# Minibinder variants against ribonuclease VapC

The target was ribonuclease VapC: MIVVDAGLLVWLLCDKGRIGRAARDRVRGERLLAPHLVDVEVTSALLGRHRGGKLTDTERDEAFAALAMLPVRRFKHLPLVPRARELSANLSPYDAMYVALAEGFGVPLLTSDGRIKDGAASVGAKCEVEVLNERTVPNDGS

Starting binder: DGPLHTQATNLALRLFDVAQKLAAGNKPEDQEEFNEVLEQFKVKVKAFAKEDPQMALLMMEIFLKYIEDNKGLKKQYKKFLKHYKKVKKEVQ

The predicted pose of the binder on its target:
Amino acid sequence: MIVVDAGLLVWLLCDKGRIGRAARDRVRGERLLAPHLVDVEVTSALLGRHRGGKLTDTERDEAFAALAMLPVRRFKHLPLVPRARELSANLSPYDAMYVALAEGFGVPLLTSDGRIKDGAASVGAKCEVEVLNERTVPNDGS
Amino acid sequence: DGPLHTQATNLALRLFDVAQKLAAGNKPEDQEEFNEVLEQFKVKVKAFAKEDPQMALLMMEIFLKYIEDNKGLKKQYKKFLKHYKKVKKEVQ
């Protein structure tokens, strides 16, 4: 079981390279958890990538279809708010929701953003934060 | 097995799964399963609350909010709410 954020889901849904493969391998066999906010954030990221020319029309449509089919259990925000407020010194409200959810269930948060790991550590968050991005995923050989 | 936090989490997620089935069909066997899993959860979350009362209450509050808006789960909500209030009082 793991909590996933939107940046991680965008890699998982869109990237056909090494980071996308690493993300899919990491989540294989895992139950995926997220606050409902994840759907808004992924929608924003996919539309932004399409406007920026990083997704074709077909790739955009496939990513949205995959998002709809991906078995993510979604959770409401209000029970997370009191803990998110405590975490807010070095985490945005958006990131604090993911961290609070991971803390509540005692599971890792999987993210593409190393700043979330640093922010969570600085406020004494009680969950592990794993980072999957260009810096943490080994290069393929040449 | 594993840490009490993990054991309580596994039971809470099982409660989510049964609650979802009850909302869809309201079968007697699913009502019985909910009650059985809830009794196991009560034992584990009470033990976990002694280790970390804040995280135990957070876990329970996440589940309460999940079932609160589902009119087909009013009996399950009332049973869980009663247990939540008892744990909250004991950890104050």

All structures and binding effects described here, however plausible, were computed rather than measured.

## Phe16Tyr

Binder Phe16, in helix 1, rested against target Arg73 and Phe75. When the Phe16Tyr variant was examined, the result was a large loss in predicted binding.

The tyrosine touched target Phe75 and Phe105 but left Arg73, and binder Met59 lost contact with Phe105. The added hydroxyl probably fitted poorly on this largely nonpolar patch.

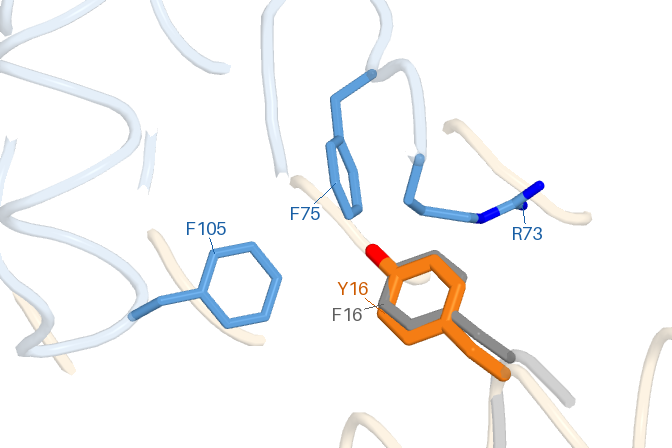
Phe16Tyr, with the old side chain in gray, the new one in orange, and target Arg73, Phe75 and Phe105 in blue. In every panel, a dashed line is a polar contact in that particular model; the text goes by what most predictions agree on, which may be fewer bonds.

## Gln54His

In binder helix 3, Gln54 hydrogen-bonded to target Glu86. The predicted effect of Gln54His on binding was unfavorable.

Histidine found no stable partner, and binder Met55 and Leu58 lost contact with target Lys126 and Leu80, respectively. A rigid ring may have been unable to place a donor where the flexible amide had.

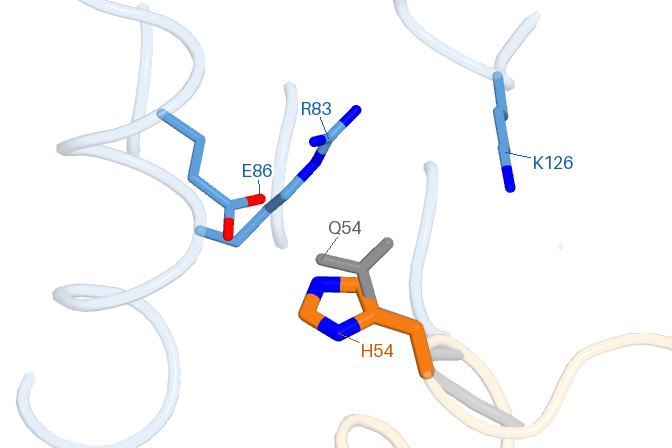
Gln54His with target Arg83, Glu86 and Lys126.

## Asp17Gln

Asp17, in binder helix 1, formed salt bridges with target Arg31 and Arg73. Asp17Gln strongly destabilized the modelled complex.

The variant could not be placed reliably on the target. The likely cause was removal of a negative charge that had served two arginines at once.

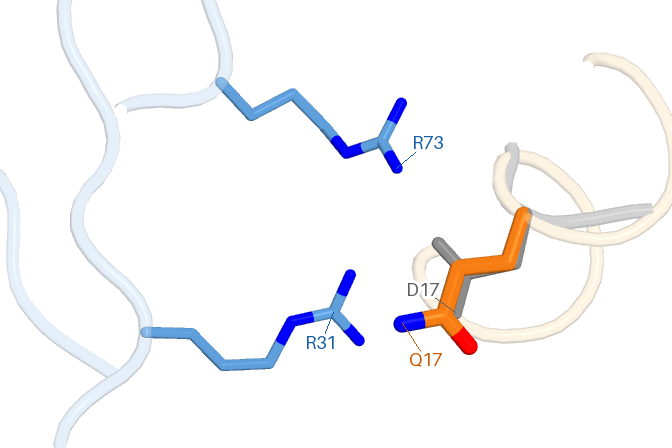
Asp17Gln, overlaid on the earlier pose, with target Arg31 and Arg73.

## His5Leu

Early in helix 1, binder His5 hydrogen-bonded to the backbone of target Gly104 and Gly106 and lay against Phe105 and Gly106. Modelling suggested that His5Leu severely hindered recognition of the target.

No trustworthy binding arrangement emerged. Leucine's side chain cannot form hydrogen bonds, so the mutation probably removed an anchor to the exposed target backbone.

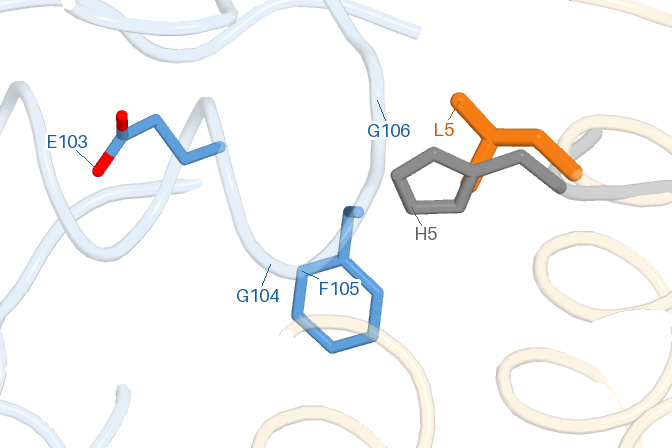
His5Leu, overlaid on the earlier pose, with target Gly104, Phe105 and Gly106.

## Gln20Trp

Binder Gln20, farther along helix 1, hydrogen-bonded to target Arg73. Gln20Trp rendered the design a weaker binder in the prediction.

Tryptophan made no lasting target contact, apparently giving up a polar interaction without finding a surface for its ring.

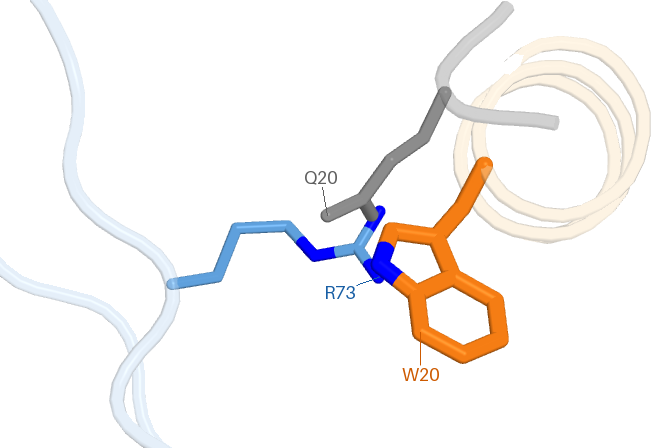
Gln20Trp with target Arg73.

## Gln20Asp

The same binder glutamine, hydrogen-bonded to target Arg73, was next changed to aspartate. Predicted binding rose, and Gln20Asp entered the working design.

Asp20 formed a salt bridge with that arginine. Charge pairing probably outweighed the contact lost between binder Leu58 and target Leu80.

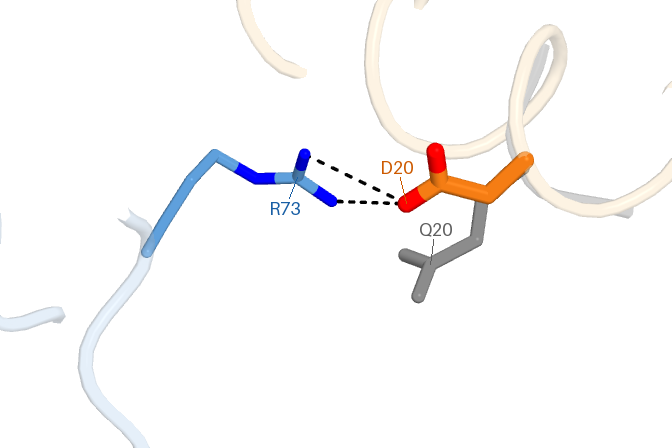
Gln20Asp with target Arg73.

## Asp17Glu

Asp17Glu lengthened the binder side chain that bridged target Arg31 and Arg73. Computed binding showed a loss relative to the working design.

Glutamate paired only with Arg31, while binder Tyr66 gained a hydrogen bond to target Arg73. Charge alone seemed insufficient: the extra methylene probably moved the carboxylate away from where it could engage both arginines.

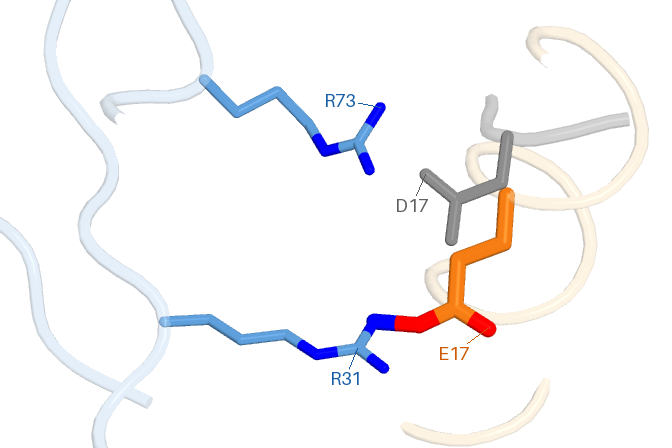
Asp17Glu with target Arg31 and Arg73.

## Leu13Met

Leu13, in binder helix 1, sat against target Met1, Phe75 and Phe105. Leu13Met had a strongly favorable effect on predicted binding and was carried forward.

Methionine kept the contacts with target Met1 and Phe105 and exchanged Phe75 for Leu33. Its longer, unbranched chain probably followed this hydrophobic surface more closely.

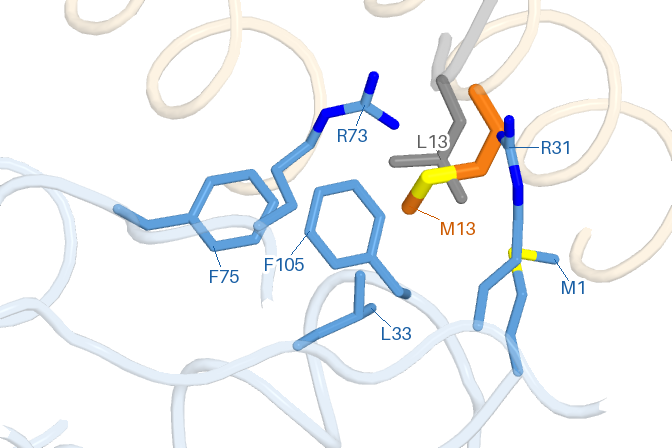
Leu13Met with target Met1, Leu33, Phe75 and Phe105.

## Asn10Val/Phe16Asp/Asp17Gln

In binder helix 1, Asn10 grazed target Met1, Phe16 lay against Arg73, Phe75 and Phe105, and Asp17 paired with Arg31 and Arg73. Asn10Val/Phe16Asp/Asp17Gln greatly destabilized the predicted complex.

The binder adopted another pose, with Val10 and Gln17 lacking steady partners and Asp16 only brushing target His36 and Arg74. Asp17Gln had been damaging alone and probably contributed, but the three effects could not be separated.

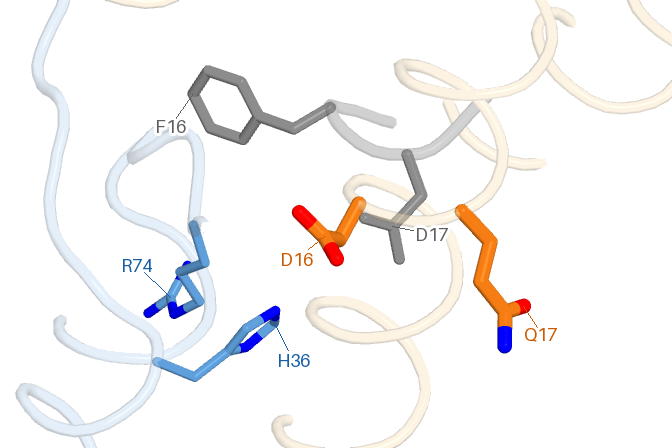
Phe16Asp and Asp17Gln, with the old binder overlaid on the new pose, beside target His36 and Arg74.

## Asp52Tyr

Asp52, in a binder loop, formed a salt bridge with target Lys126. The model suggested that Asp52Tyr greatly impaired recognition.

The binder shifted to a different pose, with its tyrosine against target Glu62 and Ala65. The lost charge pair may have helped set the original orientation.

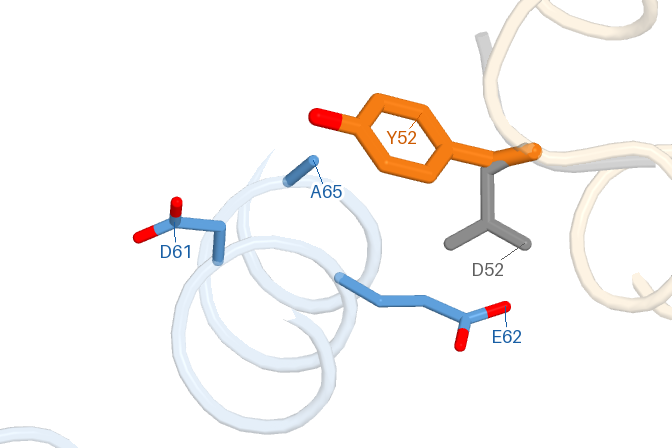
Asp52Tyr, with the old binder overlaid on the new pose, beside target Asp61, Glu62 and Ala65.

## Gln54Asn

Gln54Asn shortened the binder side chain that hydrogen-bonded to target Glu86. It left the binder with lower predicted affinity.

Asparagine held no consistent target contact. Together with the histidine variant, this suggested that the bond depended on glutamine's reach and geometry.

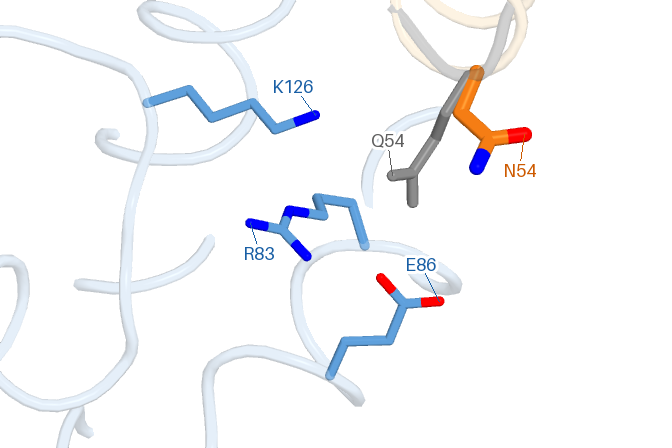
Gln54Asn with target Arg83, Glu86 and Lys126.

## Leu58Ala

Binder Leu58, in helix 3, covered target Gly104. With Leu58Ala, modelled binding dropped sharply.

Alanine no longer engaged the target, and a new salt bridge from binder Glu68 to target Lys76 did not compensate. Because glycine has no side chain, the binder probably had to supply the bulk to fill this space.

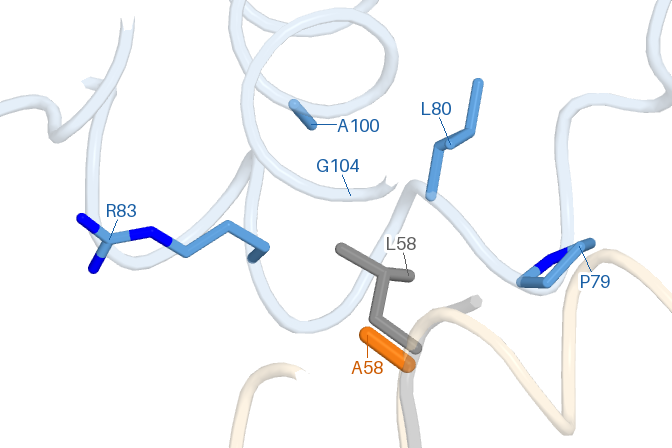
Leu58Ala with target Leu80, Arg83, Ala100 and Gly104.

## His5Asn

His5Asn put a small amide in place of the binder ring that bonded to the backbone of target Gly104 and Gly106. Predicted binding fell short of the working design's.

The pose changed, and asparagine had no regular partner. Polarity alone apparently could not replace histidine's combination of reach, hydrogen bonding and ring packing.

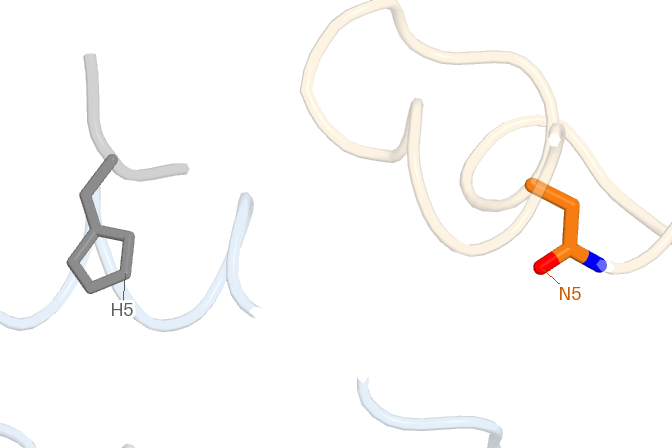
His5Asn, with the old binder overlaid on the new pose.

## Phe16Arg

Binder Phe16 contacted target Arg73, Phe75 and Phe105. The computed effect of Phe16Arg on binding was highly unfavorable.

The binder's placement became uncertain. A positive charge probably suited neither the two aromatic rings nor the neighboring target arginine.

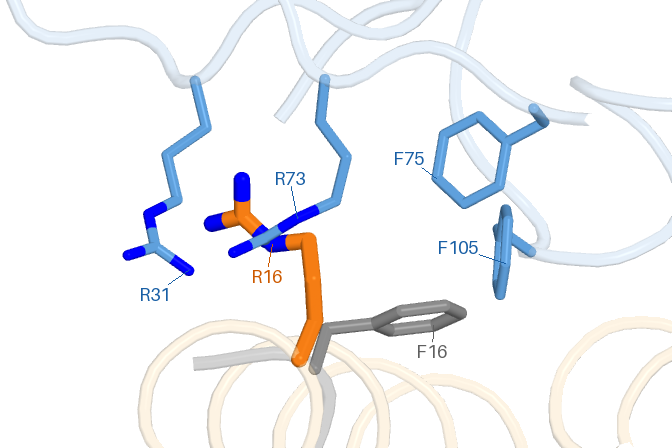
Phe16Arg, overlaid on the earlier pose, with target Arg31, Arg73, Phe75 and Phe105.

## Phe16Ser/Met55Asn/Leu58Tyr

Binder Phe16 touched target Arg73, Phe75 and Phe105, while in helix 3, Met55 met target Glu103 and Lys126 and Leu58 met target Gly104. Phe16Ser/Met55Asn/Leu58Tyr severely destabilized the modelled complex.

Ser16 hydrogen-bonded to target Arg73, Asn55 only skimmed target Lys126, and Tyr58 bonded to the backbone of target Ala100 while still covering Gly104. Binder Asp52 and Gln54 lost their links to target Lys126 and Glu86. The new hydrogen bonds seemingly could not repay the lost packing and polar links, though no single mutation could be blamed.

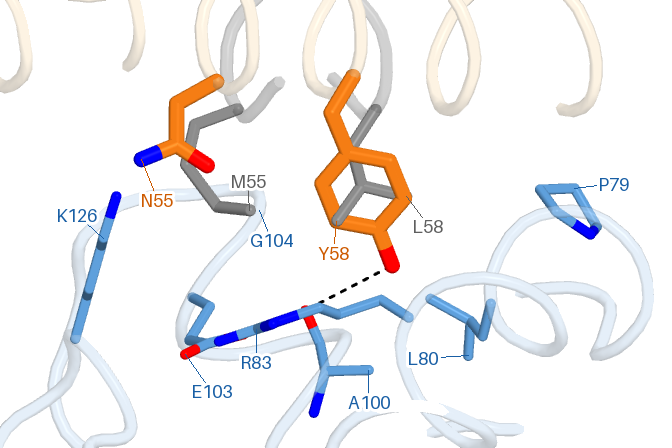
Leu58Tyr and Met55Asn with target Ala100, Glu103, Gly104 and Lys126.

## Asp1Tyr

Asp1, at the binder's N-terminus, touched target Gly106. Asp1Tyr made the design a weaker predicted binder.

Yet tyrosine spread across target Gly106, Val107, Cys127 and Glu128, with hydrogen bonds to the backbone of Val107 and Glu128. These contacts did not explain the loss.

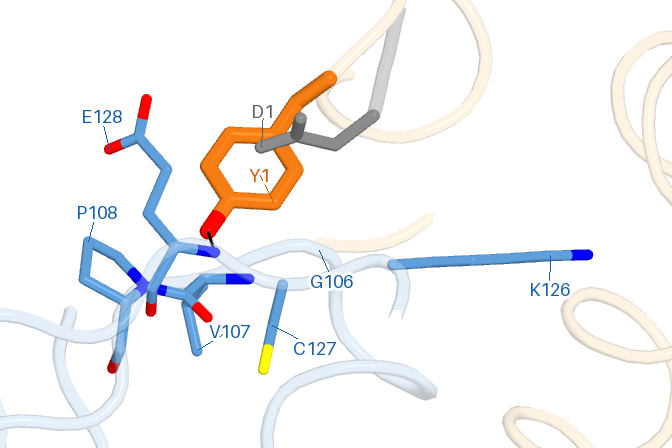
Asp1Tyr with target Gly106, Val107, Cys127 and Glu128.

## Asp1Ser/Phe16Met/Lys65Ala

Binder Asp1 touched target Gly106, and binder Phe16 met target Arg73, Phe75 and Phe105. Lys65, in binder helix 3, made a backbone hydrogen bond to target Lys76 and lay along Lys76, Leu78 and Pro79. With Asp1Ser/Phe16Met/Lys65Ala, predicted binding rose, and all three mutations joined the working design.

Ser1 added a hydrogen bond to the target's Gly106 backbone, Met16 kept phenylalanine's partners, and Ala65 retained the backbone bond and the Pro79 contact. Binder Ile62 also reached target Leu101, and binder Glu68 paired with target Lys76. The new bond, more adaptable packing or less repulsion near Lys76 might each have helped, but no variant isolated them.

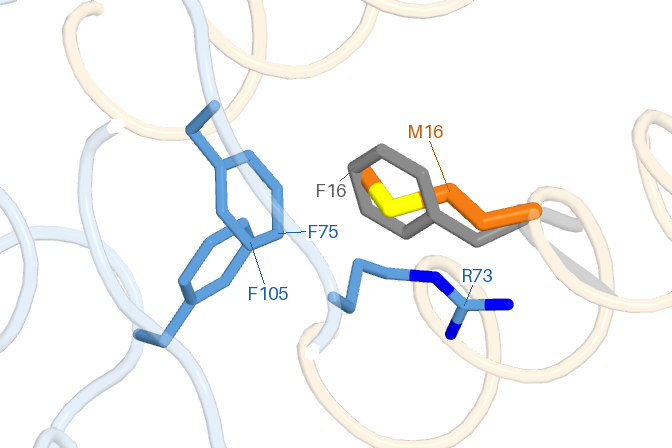
Phe16Met with target Arg73, Phe75 and Phe105.

## Thr9Ile

Binder Thr9, in helix 1, nestled against target Met1 and Phe105 and hydrogen-bonded to the Phe105 backbone. When Thr9Ile was tried, modelled binding dropped.

Isoleucine kept the packing but lost the bond, and binder Met13 traded target Phe105 for Arg31. Threonine probably suited this site by offering both a methyl group and a hydroxyl.

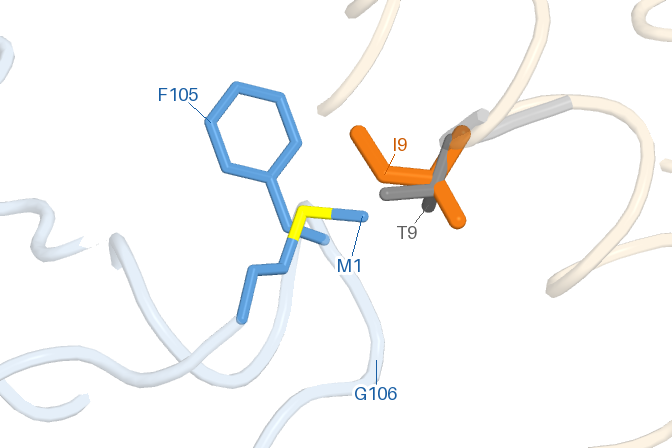
Thr9Ile with target Met1, Phe105 and Gly106.

## The final design

The best design carried Asp1Ser/Leu13Met/Phe16Met/Gln20Asp/Lys65Ala. It was predicted to bind far better than the starting binder, with a confidently modelled interface.

Final sequence: SGPLHTQATNLAMRLMDVADKLAAGNKPEDQEEFNEVLEQFKVKVKAFAKEDPQMALLMMEIFLAYIEDNKGLKKQYKKFLKHYKKVKKEVQ

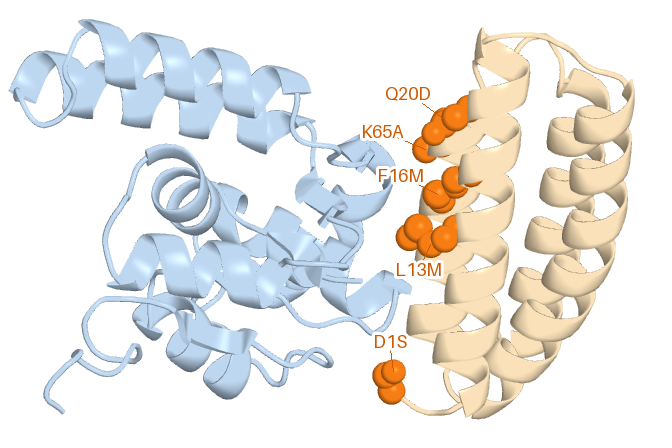
The final complex, with the target in pale blue, the binder in pale orange and side chains that differ from the start as orange spheres.

## What this target wants from a binder

On binder helix 1, the predictions favored aspartates at 17 and 20, with Asp17 bridging target Arg31 and Arg73 and Asp20 pairing with Arg73. They favored nonpolar side chains over target Met1, Leu33, Phe75 and Phe105: methionine at 13, and methionine or phenylalanine at 16. Binder His5 and Thr9 combined packing with hydrogen bonds to the target backbone.

Elsewhere on the binder, they favored Asp52 opposite target Lys126, glutamine's reach at 54 toward target Glu86, and leucine's bulk at 58 over target Gly104. Small residues at 1 and 65 were supported only as part of a combination.

The changes to avoid, by these predictions, were adding a hydroxyl or charge at 16, neutralizing 17 or 52, lengthening Asp17, shrinking Leu58, disrupting the hydrogen bonds at 5, 9 or 54, and placing large aromatics at 1 or 20.